A binder that settles on the outer face of a beta sheet has a mixed chemical problem to solve. On this acylphosphatase from Aminobacterium colombiense, leucine and isoleucine side chains lie among arginine, lysine and acidic residues, across several strands and their adjoining loops. The binder has to cover the greasy parts without stripping water from charges it cannot pair.

The target sequence is: MKKQVRVLITGHVQGIGFRTSVRRAARRLHVTGWVKNNIDGSVEALFQGELTDVNSLLEWCEKGPFLSCVENVESIWQPLLKEFEDFSIHFE

The starting binder is a nanobody of 113 residues: QVQLQESGGGLVQPGGSLRLSCAASGTDDIILAMGWYRQAPGKERELVASITYRGRANYAESVEGRFTISRDNVKNTLYLQMNSLKPEDTAMYYCRDTSGSSWGQGTQVTVSS

The predicted pose of the binder on its target:
């Protein structure tokens, strides 16, 4: 059963390959959705997938890629509204 | 499209208080983060405060301890309580949905004797 979560990641998380690393991890875990940089320096994402896979991706986000310093991962579970076919990086 | 409308600006004496509001509309999705920015004449627009959906706030050093950001997720409204106002707080204040590119039109705050 697919679940959906909106994610806000704060810390030193931009300019270090965070978005491309999230996309790679999401694709390995069969999680769809998107990730983007916000103007305030945070990274925002939407994850869709099986609960176990989404939780694994959230755990990965707590650590982040090399050179990142993840201070907080805030997650808001919400109804599955629109199914995504892949995982993409959004700009803006 | 998210639409943002600021209100609550005005003229106030040094040491006074104002409460800004920003109503957000035009979206069925949650807005994960919102913020207040300001721009004084001849200066760049700067972040004043931001707040997440769950209420985690950040403040510019220049306003910490004097300003309080909050939000009402039911009304989809962002607030800025401004206390102990100083002349250097004089600026146009803008609301922003930090997850998108939306700005409000701004509300003027003028702190003058």
């Amino acid at each position: 059963m697919k679940k959906q979560v909106r994610v806000l990641i704060t810390g030193h998380v931009q300019g270090i390959g965070f978005r491309t690393s999230v996309r790679r991890a999401a694709r390995r875990l069969h999680v769809t959705g998107w990730v983007k940089n916000n103007i305030d320096g945070s990274v925002e994402a939407l994850f869709q997938g099986e609960l176990t896979d989404v939780n694994s991706l959230l755990e990965w986000c707590e650590k982040g890629p090399f050179l990142s310093c993840v201070e907080n991962v805030e997650s808001i579970w919400q109804p599955l509204l629109k199914e995504f076919e892949d995982f993409s990086i959004h700009f803006e | 499209q998210v639409q943002l409308q600021e209100s609550g600006g005005g003229l106030v004496q040094p040491g006074g208080s104002l409460r800004l509001s920003c109503a957000a509309s035009g979206t069925d999705d949650i807005i994960l983060a919102m913020g207040w920015y300001r721009q004084a004449p001849g200066k760049e627009r700067e972040l004043v405060a931001s707040i997440t959906y769950r209420g985690r706030a950040n403040y510019a050093e220049s306003v910490e301890g004097r300003f309080t950001i909050s939000r009402d997720n039911v009304k989809n409204t962002l607030y800025l309580q401004m206390n102990s106002l100083k002349p250097e707080d004089t600026a146009m204040y803008y609301c922003r949905d930090t997850s998108g590119s939306s700005w409000g039109q701004g509300t003027q705050v003028t702190v003058s004797s």

All structures and outcomes here are computed rather than measured, with each effect drawn from a comparison of predicted interfaces. Numbering runs sequentially along each chain, with no antibody scheme. Every edit is made to the binder, whose binding loops are CDR1, CDR2 and CDR3, and each variant is built from and compared with the reference, the best design so far.

Does the variant with D29->L, L32->K and T52->Q hold the target more tightly? Seemingly not; its predicted grip loosens greatly. In the reference, D29 in CDR1 forms a salt bridge with target R6 and a hydrogen bond to Q78, while L32 rests against target R6 and E44. T52 in CDR2 touches target L8 and hydrogen bonds to E74. The variant has no reliable pose, though removing an acid and adding a positive charge near target R6 is a plausible cost.

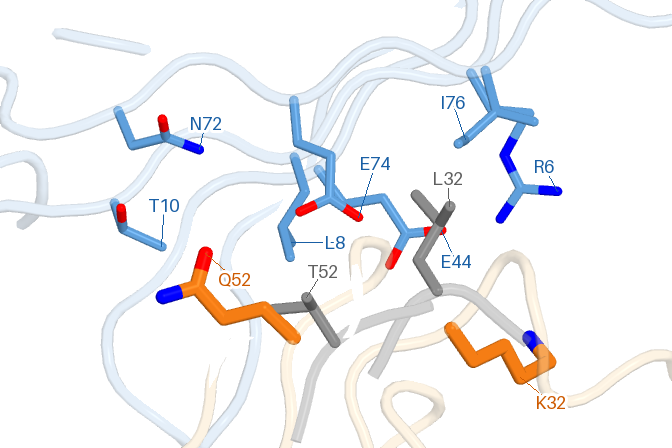
L32->K and T52->Q are laid onto the reference pose near target R6, L8, E44 and E74, with old side chains gray, new ones orange and target residues blue. Dashes in these pictures mark polar contacts in a single prediction; a bond that most other predictions lack is treated as absent in the text.

Does T98->H leave affinity intact? Predicted affinity actually increases. In CDR3, T98 leans on target D40. Histidine keeps that contact, hydrogen bonds to D40, and adds both packing and a backbone-to-backbone hydrogen bond with target I39. The larger side chain probably covers this loop more fully. Binder L32 also gains contact with target L8, and this variant becomes the reference.

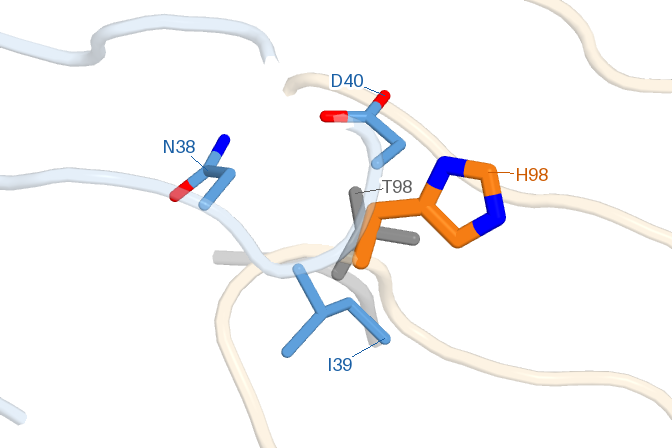
T98->H is shown beside target N38, I39 and D40.

What does L32->E do to affinity? It lowers it sharply in the prediction. The binder's leucine lies against target L8, R6 and E44. Glutamate might seem a partner for the arginine, but it would also put a negative charge beside a hydrocarbon and another acid. That explanation is an inference, since no dependable pose emerges.

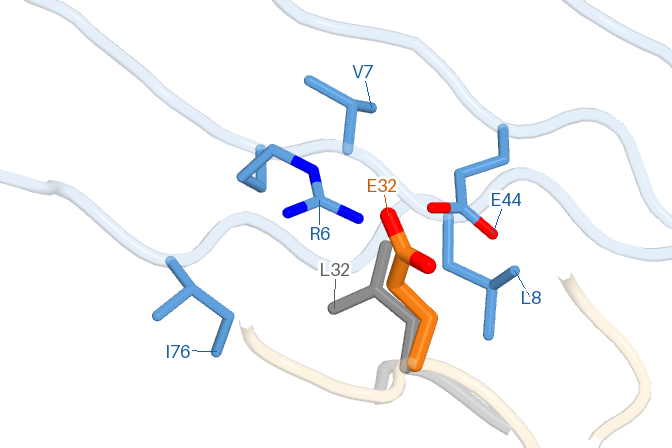
L32->E is laid onto the reference pose near target R6, L8 and E44.

Does binding rise after L32->I, R96->H and S99->V? No, modelled binding falls steeply. Isoleucine changes the shape presented to target R6, L8 and E44. In CDR3, R96 originally lies against target I39, and S99 makes a backbone hydrogen bond to target K36. The variant cannot be placed with confidence, so the responsible edit is unclear.

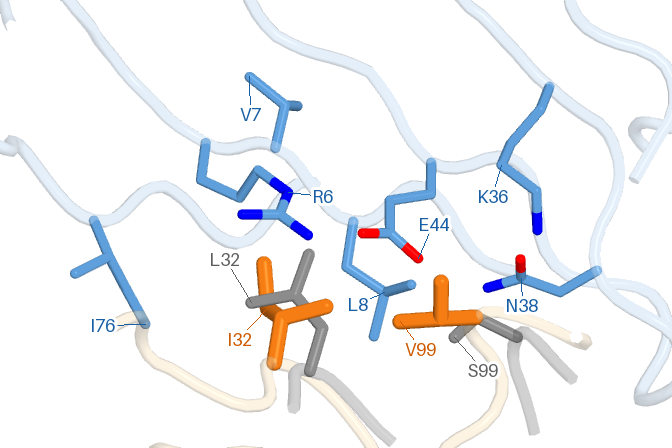
L32->I and S99->V appear with target R6, L8, K36 and E44.

If we swap in A33->I, Y53->F and R54->N, does the binder hold on any differently? Yes, it is predicted to hold on better. In CDR1, isoleucine touches target L8 as alanine did. In CDR2, Y53 meets only target I76, whereas phenylalanine spreads across E74, S75 and I76. N54 hydrogen bonds to target E74, replacing arginine's packing on E74 and I76 and its bond to the S75 backbone. Binder I30 loses touch with target R6. Broader ring contact may help, but the edits cannot be separated, and all three carry forward.

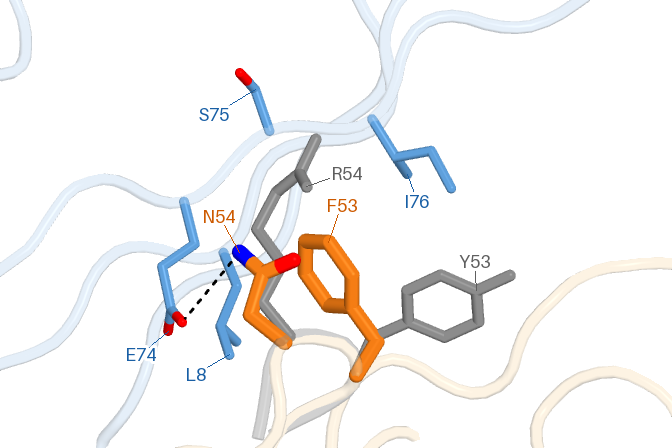
Y53->F and R54->N are shown with target L8, E74, S75 and I76.

Does the variant with L32->A, R56->H and S99->H grip more tightly? Apparently not; its computed hold is far weaker. A32 keeps target E44 but no longer reaches R6 or L8. R56 in CDR2 has a hydrogen bond to target T10, contact with N72 and a salt bridge with E74, while histidine merely rests on E74. H99 hydrogen bonds to and lies against target K36, but binder R96 and H98 both let go of target I39. These losses seem to outweigh new contacts around target R6 and V7.

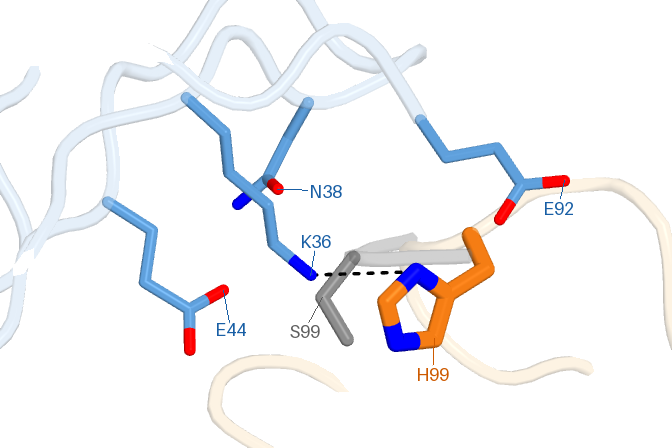
S99->H is shown among target K36, N38, E44 and E92.

Is affinity intact after D29->R, T52->H and R56->Y? No, predicted affinity drops a long way. R29 would face target R6 with a like charge in place of a salt bridge. The other edits put rings where T52 and R56 supply polar partners to target E74 and T10. Either change could hurt, and there is no trustworthy pose to settle it.

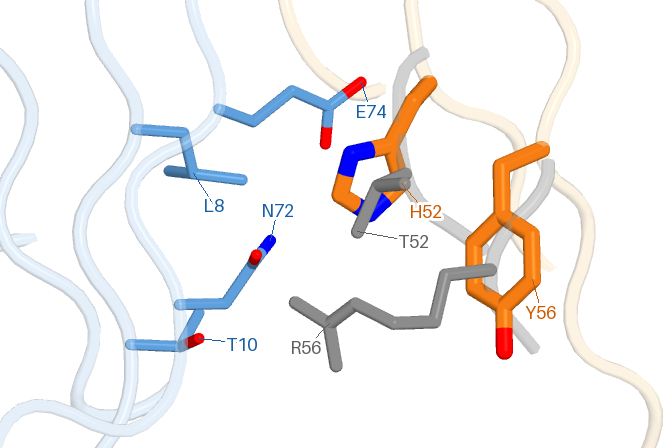
T52->H and R56->Y appear beside target L8, T10, N72 and E74.

What do F53->Y, N54->R and H98->L do to affinity? They raise it, by the prediction. The CDR2 edits restore the starting residues, with Y53 on target I76 and R54 against E74 and I76, bonded to the S75 backbone. L98 gives up histidine's hydrogen bonds but still covers target I39 and D40, suggesting that nonpolar contact can suffice there. Elsewhere, binder I30 regains target R6, S99 gains a hydrogen bond to target E44, and R56 loses its salt bridge. The edits share the credit and join I33 in the new reference.

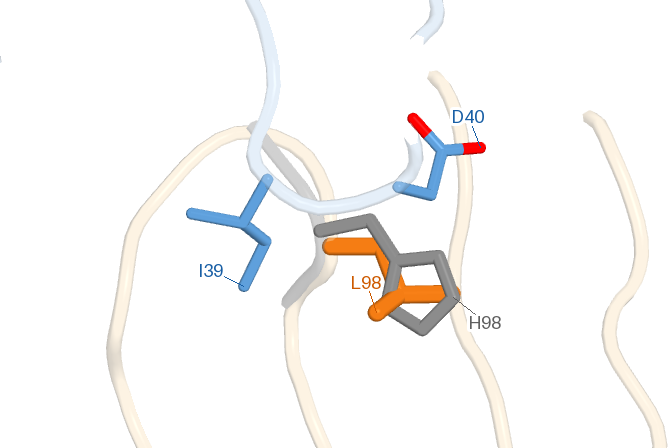
H98->L is shown against target I39 and D40.

Does binding rise after R96->K? No, predicted binding stays about flat. Both side chains lie against target I39, and each offers a long aliphatic stem with a positive tip. Arginine's particular head group therefore seems dispensable here, although the reference keeps it.

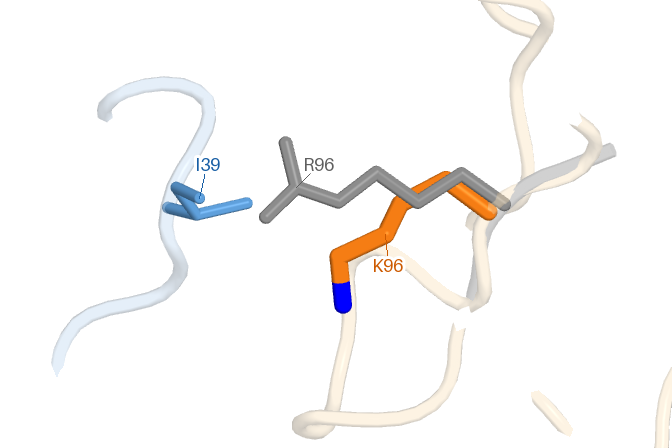
R96->K is shown next to target I39.

If we combine S50->T, A57->P and R96->K, does the binder hold on any differently? Not really; the modelled hold is much as before. In CDR2, S50 and A57 have no consistent contact with the target. T50 only grazes target D40, P57 remains uninvolved, and K96 just brushes target I39. Such marginal changes fit the flat result, and none is kept.

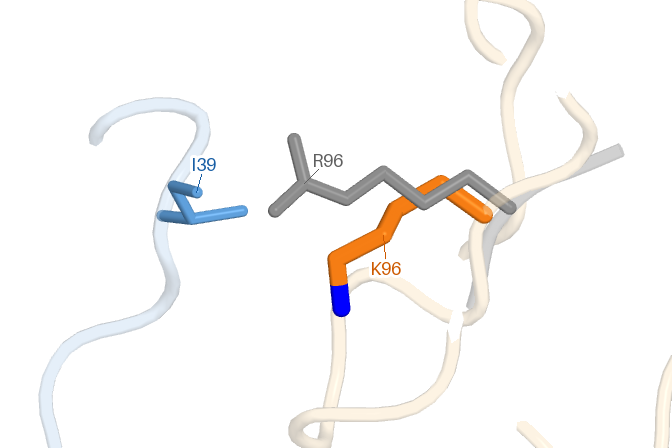
R96->K in the combined variant appears beside target I39.

Does the variant with L32->F, I33->A and S101->D hold on more tightly? Seemingly not; its predicted grip is much looser. L32 now touches target L8 and E44, and phenylalanine adds R6, V7, E74 and I76. I33 skims target L8, N38 and D40, while alanine skims only D40. In CDR3, D101 presses on target I39, which serine hardly reaches. Binder T52 stops packing against target E74 as R54 gains a backbone bond to it. The contacts do not readily explain the loss, though a crowded ring or an acid against isoleucine might.

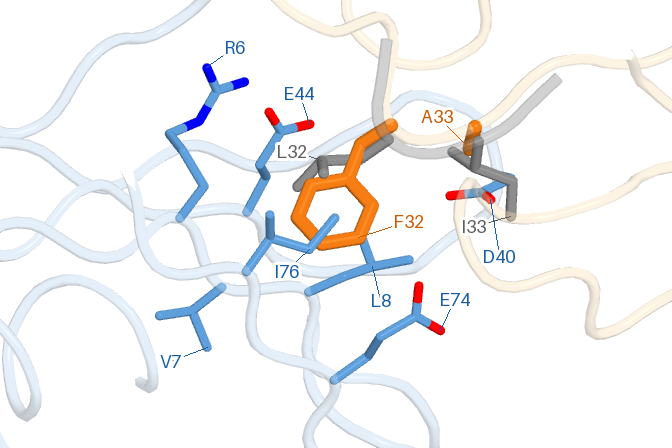
L32->F and I33->A are shown with target R6, L8, D40, E44 and I76.

Do R56->L, L98->Y and G100->S leave affinity intact? No, computed affinity drops heavily. Y98 still covers target I39 and D40 and adds a backbone hydrogen bond to I39, while S100 loses only glycine's faint touch on that residue. L56 gives up the hydrogen bond to target T10 and scarcely reaches N72 or E74, making it the likeliest culprit, though an unproven one.

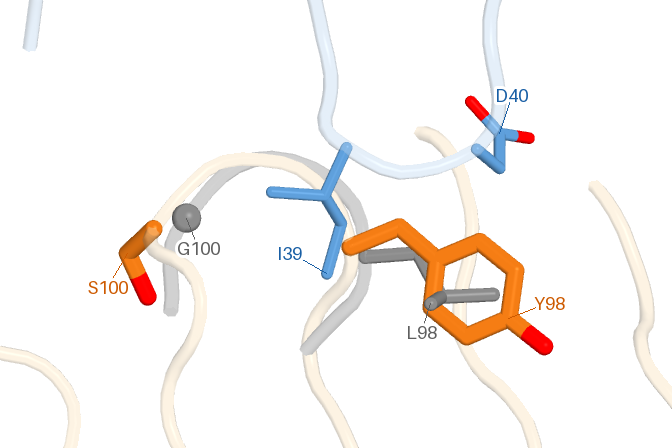
L98->Y and G100->S appear with target I39 and D40.

What do L32->I, R56->L and S99->N do to affinity? They are predicted to lower it greatly. No convincing pose forms, but the old contacts show what is at stake: L32 on target L8 and E44, R56 on target T10 and N72, and the hydrogen bonds from S99 to target K36 and E44. Disturbing all three loops together may be too much.

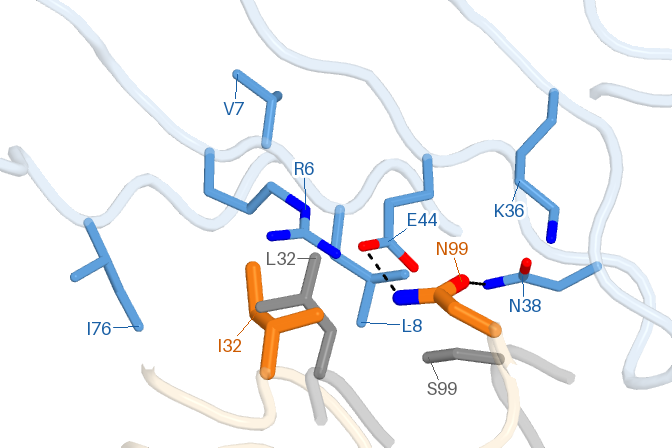
L32->I and S99->N are shown near target R6, L8, K36 and E44.

Does binding rise after L32->N? No, predicted binding falls far, and the pose becomes uncertain. Asparagine is close to leucine in size but brings a polar amide to the spot against target L8 and E44. Together with the glutamate result, this suggests that losing leucine's nonpolar surface is costly even without adding a charge.

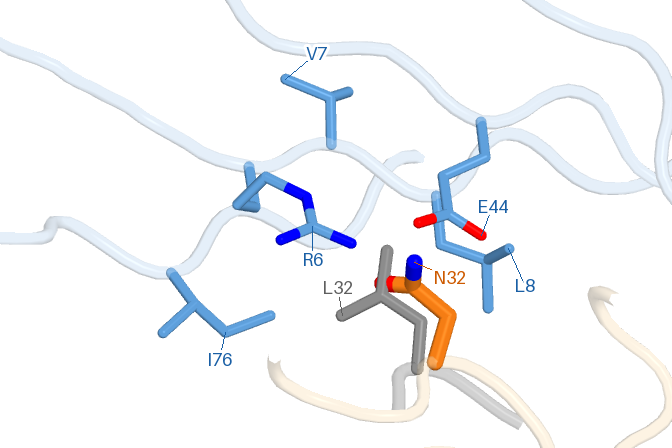
L32->N is laid onto the reference pose beside target R6, L8 and E44.

If we swap in I33->M, does the hold change? Yes, the binder loses much of its modelled hold. Isoleucine lightly brushes target L8, N38 and D40, whereas methionine settles against D40. So small a shift hardly explains the loss. Perhaps the compact, branched residue supports CDR1 in a way that a longer, flexible one cannot.

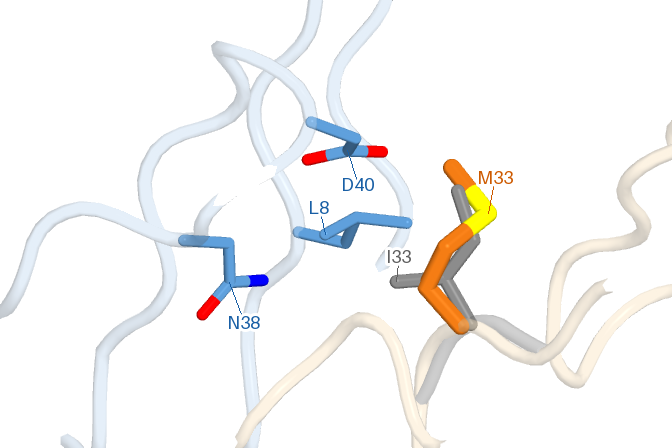
I33->M is shown with target L8, N38 and D40.

Does the variant with D29->E, I30->L and R96->Q grip more tightly? Seemingly not; its predicted grip loosens. E29 keeps aspartate's charge but loses both the salt bridge to target R6 and the hydrogen bond to Q78. L30 keeps target I76 and trades R6 for Q78, while Q96 still rests on target I39. Binder L32 also slips off target L8, and R54 off target I76. Even conservative edits appear able to shift how CDR1 sits.

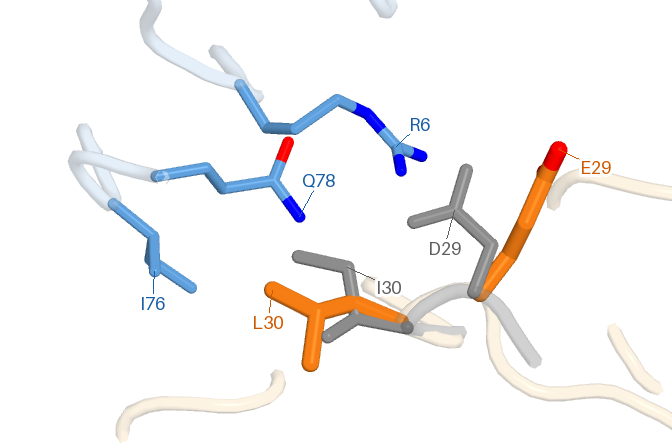
I30->L and D29->E appear beside target R6, I76 and Q78.

The best design overall is the reference produced by F53->Y, N54->R and H98->L. It differs from the start only by A33->I and T98->L, yet is predicted to bind far better, with moderate confidence in the modelled interface.

Its sequence is: QVQLQESGGGLVQPGGSLRLSCAASGTDDIILIMGWYRQAPGKERELVASITYRGRANYAESVEGRFTISRDNVKNTLYLQMNSLKPEDTAMYYCRDLSGSSWGQGTQVTVSS

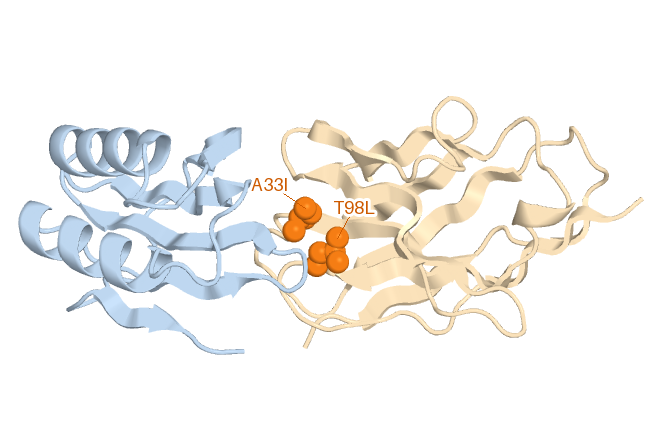
The whole final complex shows the target in pale blue and the binder in pale orange, with the side chains from A33->I and T98->L as orange spheres.

The predictions favor a binder that covers target L8, I76 and I39 and supplies polar partners around them. In CDR1, that means leucine at 32, isoleucines at 30 and 33, and a short acid at 29 facing target R6. In CDR2, they favor T52 bonded to target E74, an aromatic ring at 53 over target I76, R54 along the same strand, and R56 reaching target T10. In CDR3, they favor leucine or histidine at 98 against target I39 and D40, a small serine at 99, and either arginine or lysine at 96.

The clearest things to avoid are an acid or amide at binder position 32 and methionine at 33. Variants that resize or rebranch L32, or replace D29, T52, R56 or S99, also fare worse in the predictions, although those warnings rest on combined edits. Extra contacts alone do not guarantee better predicted binding on this surface.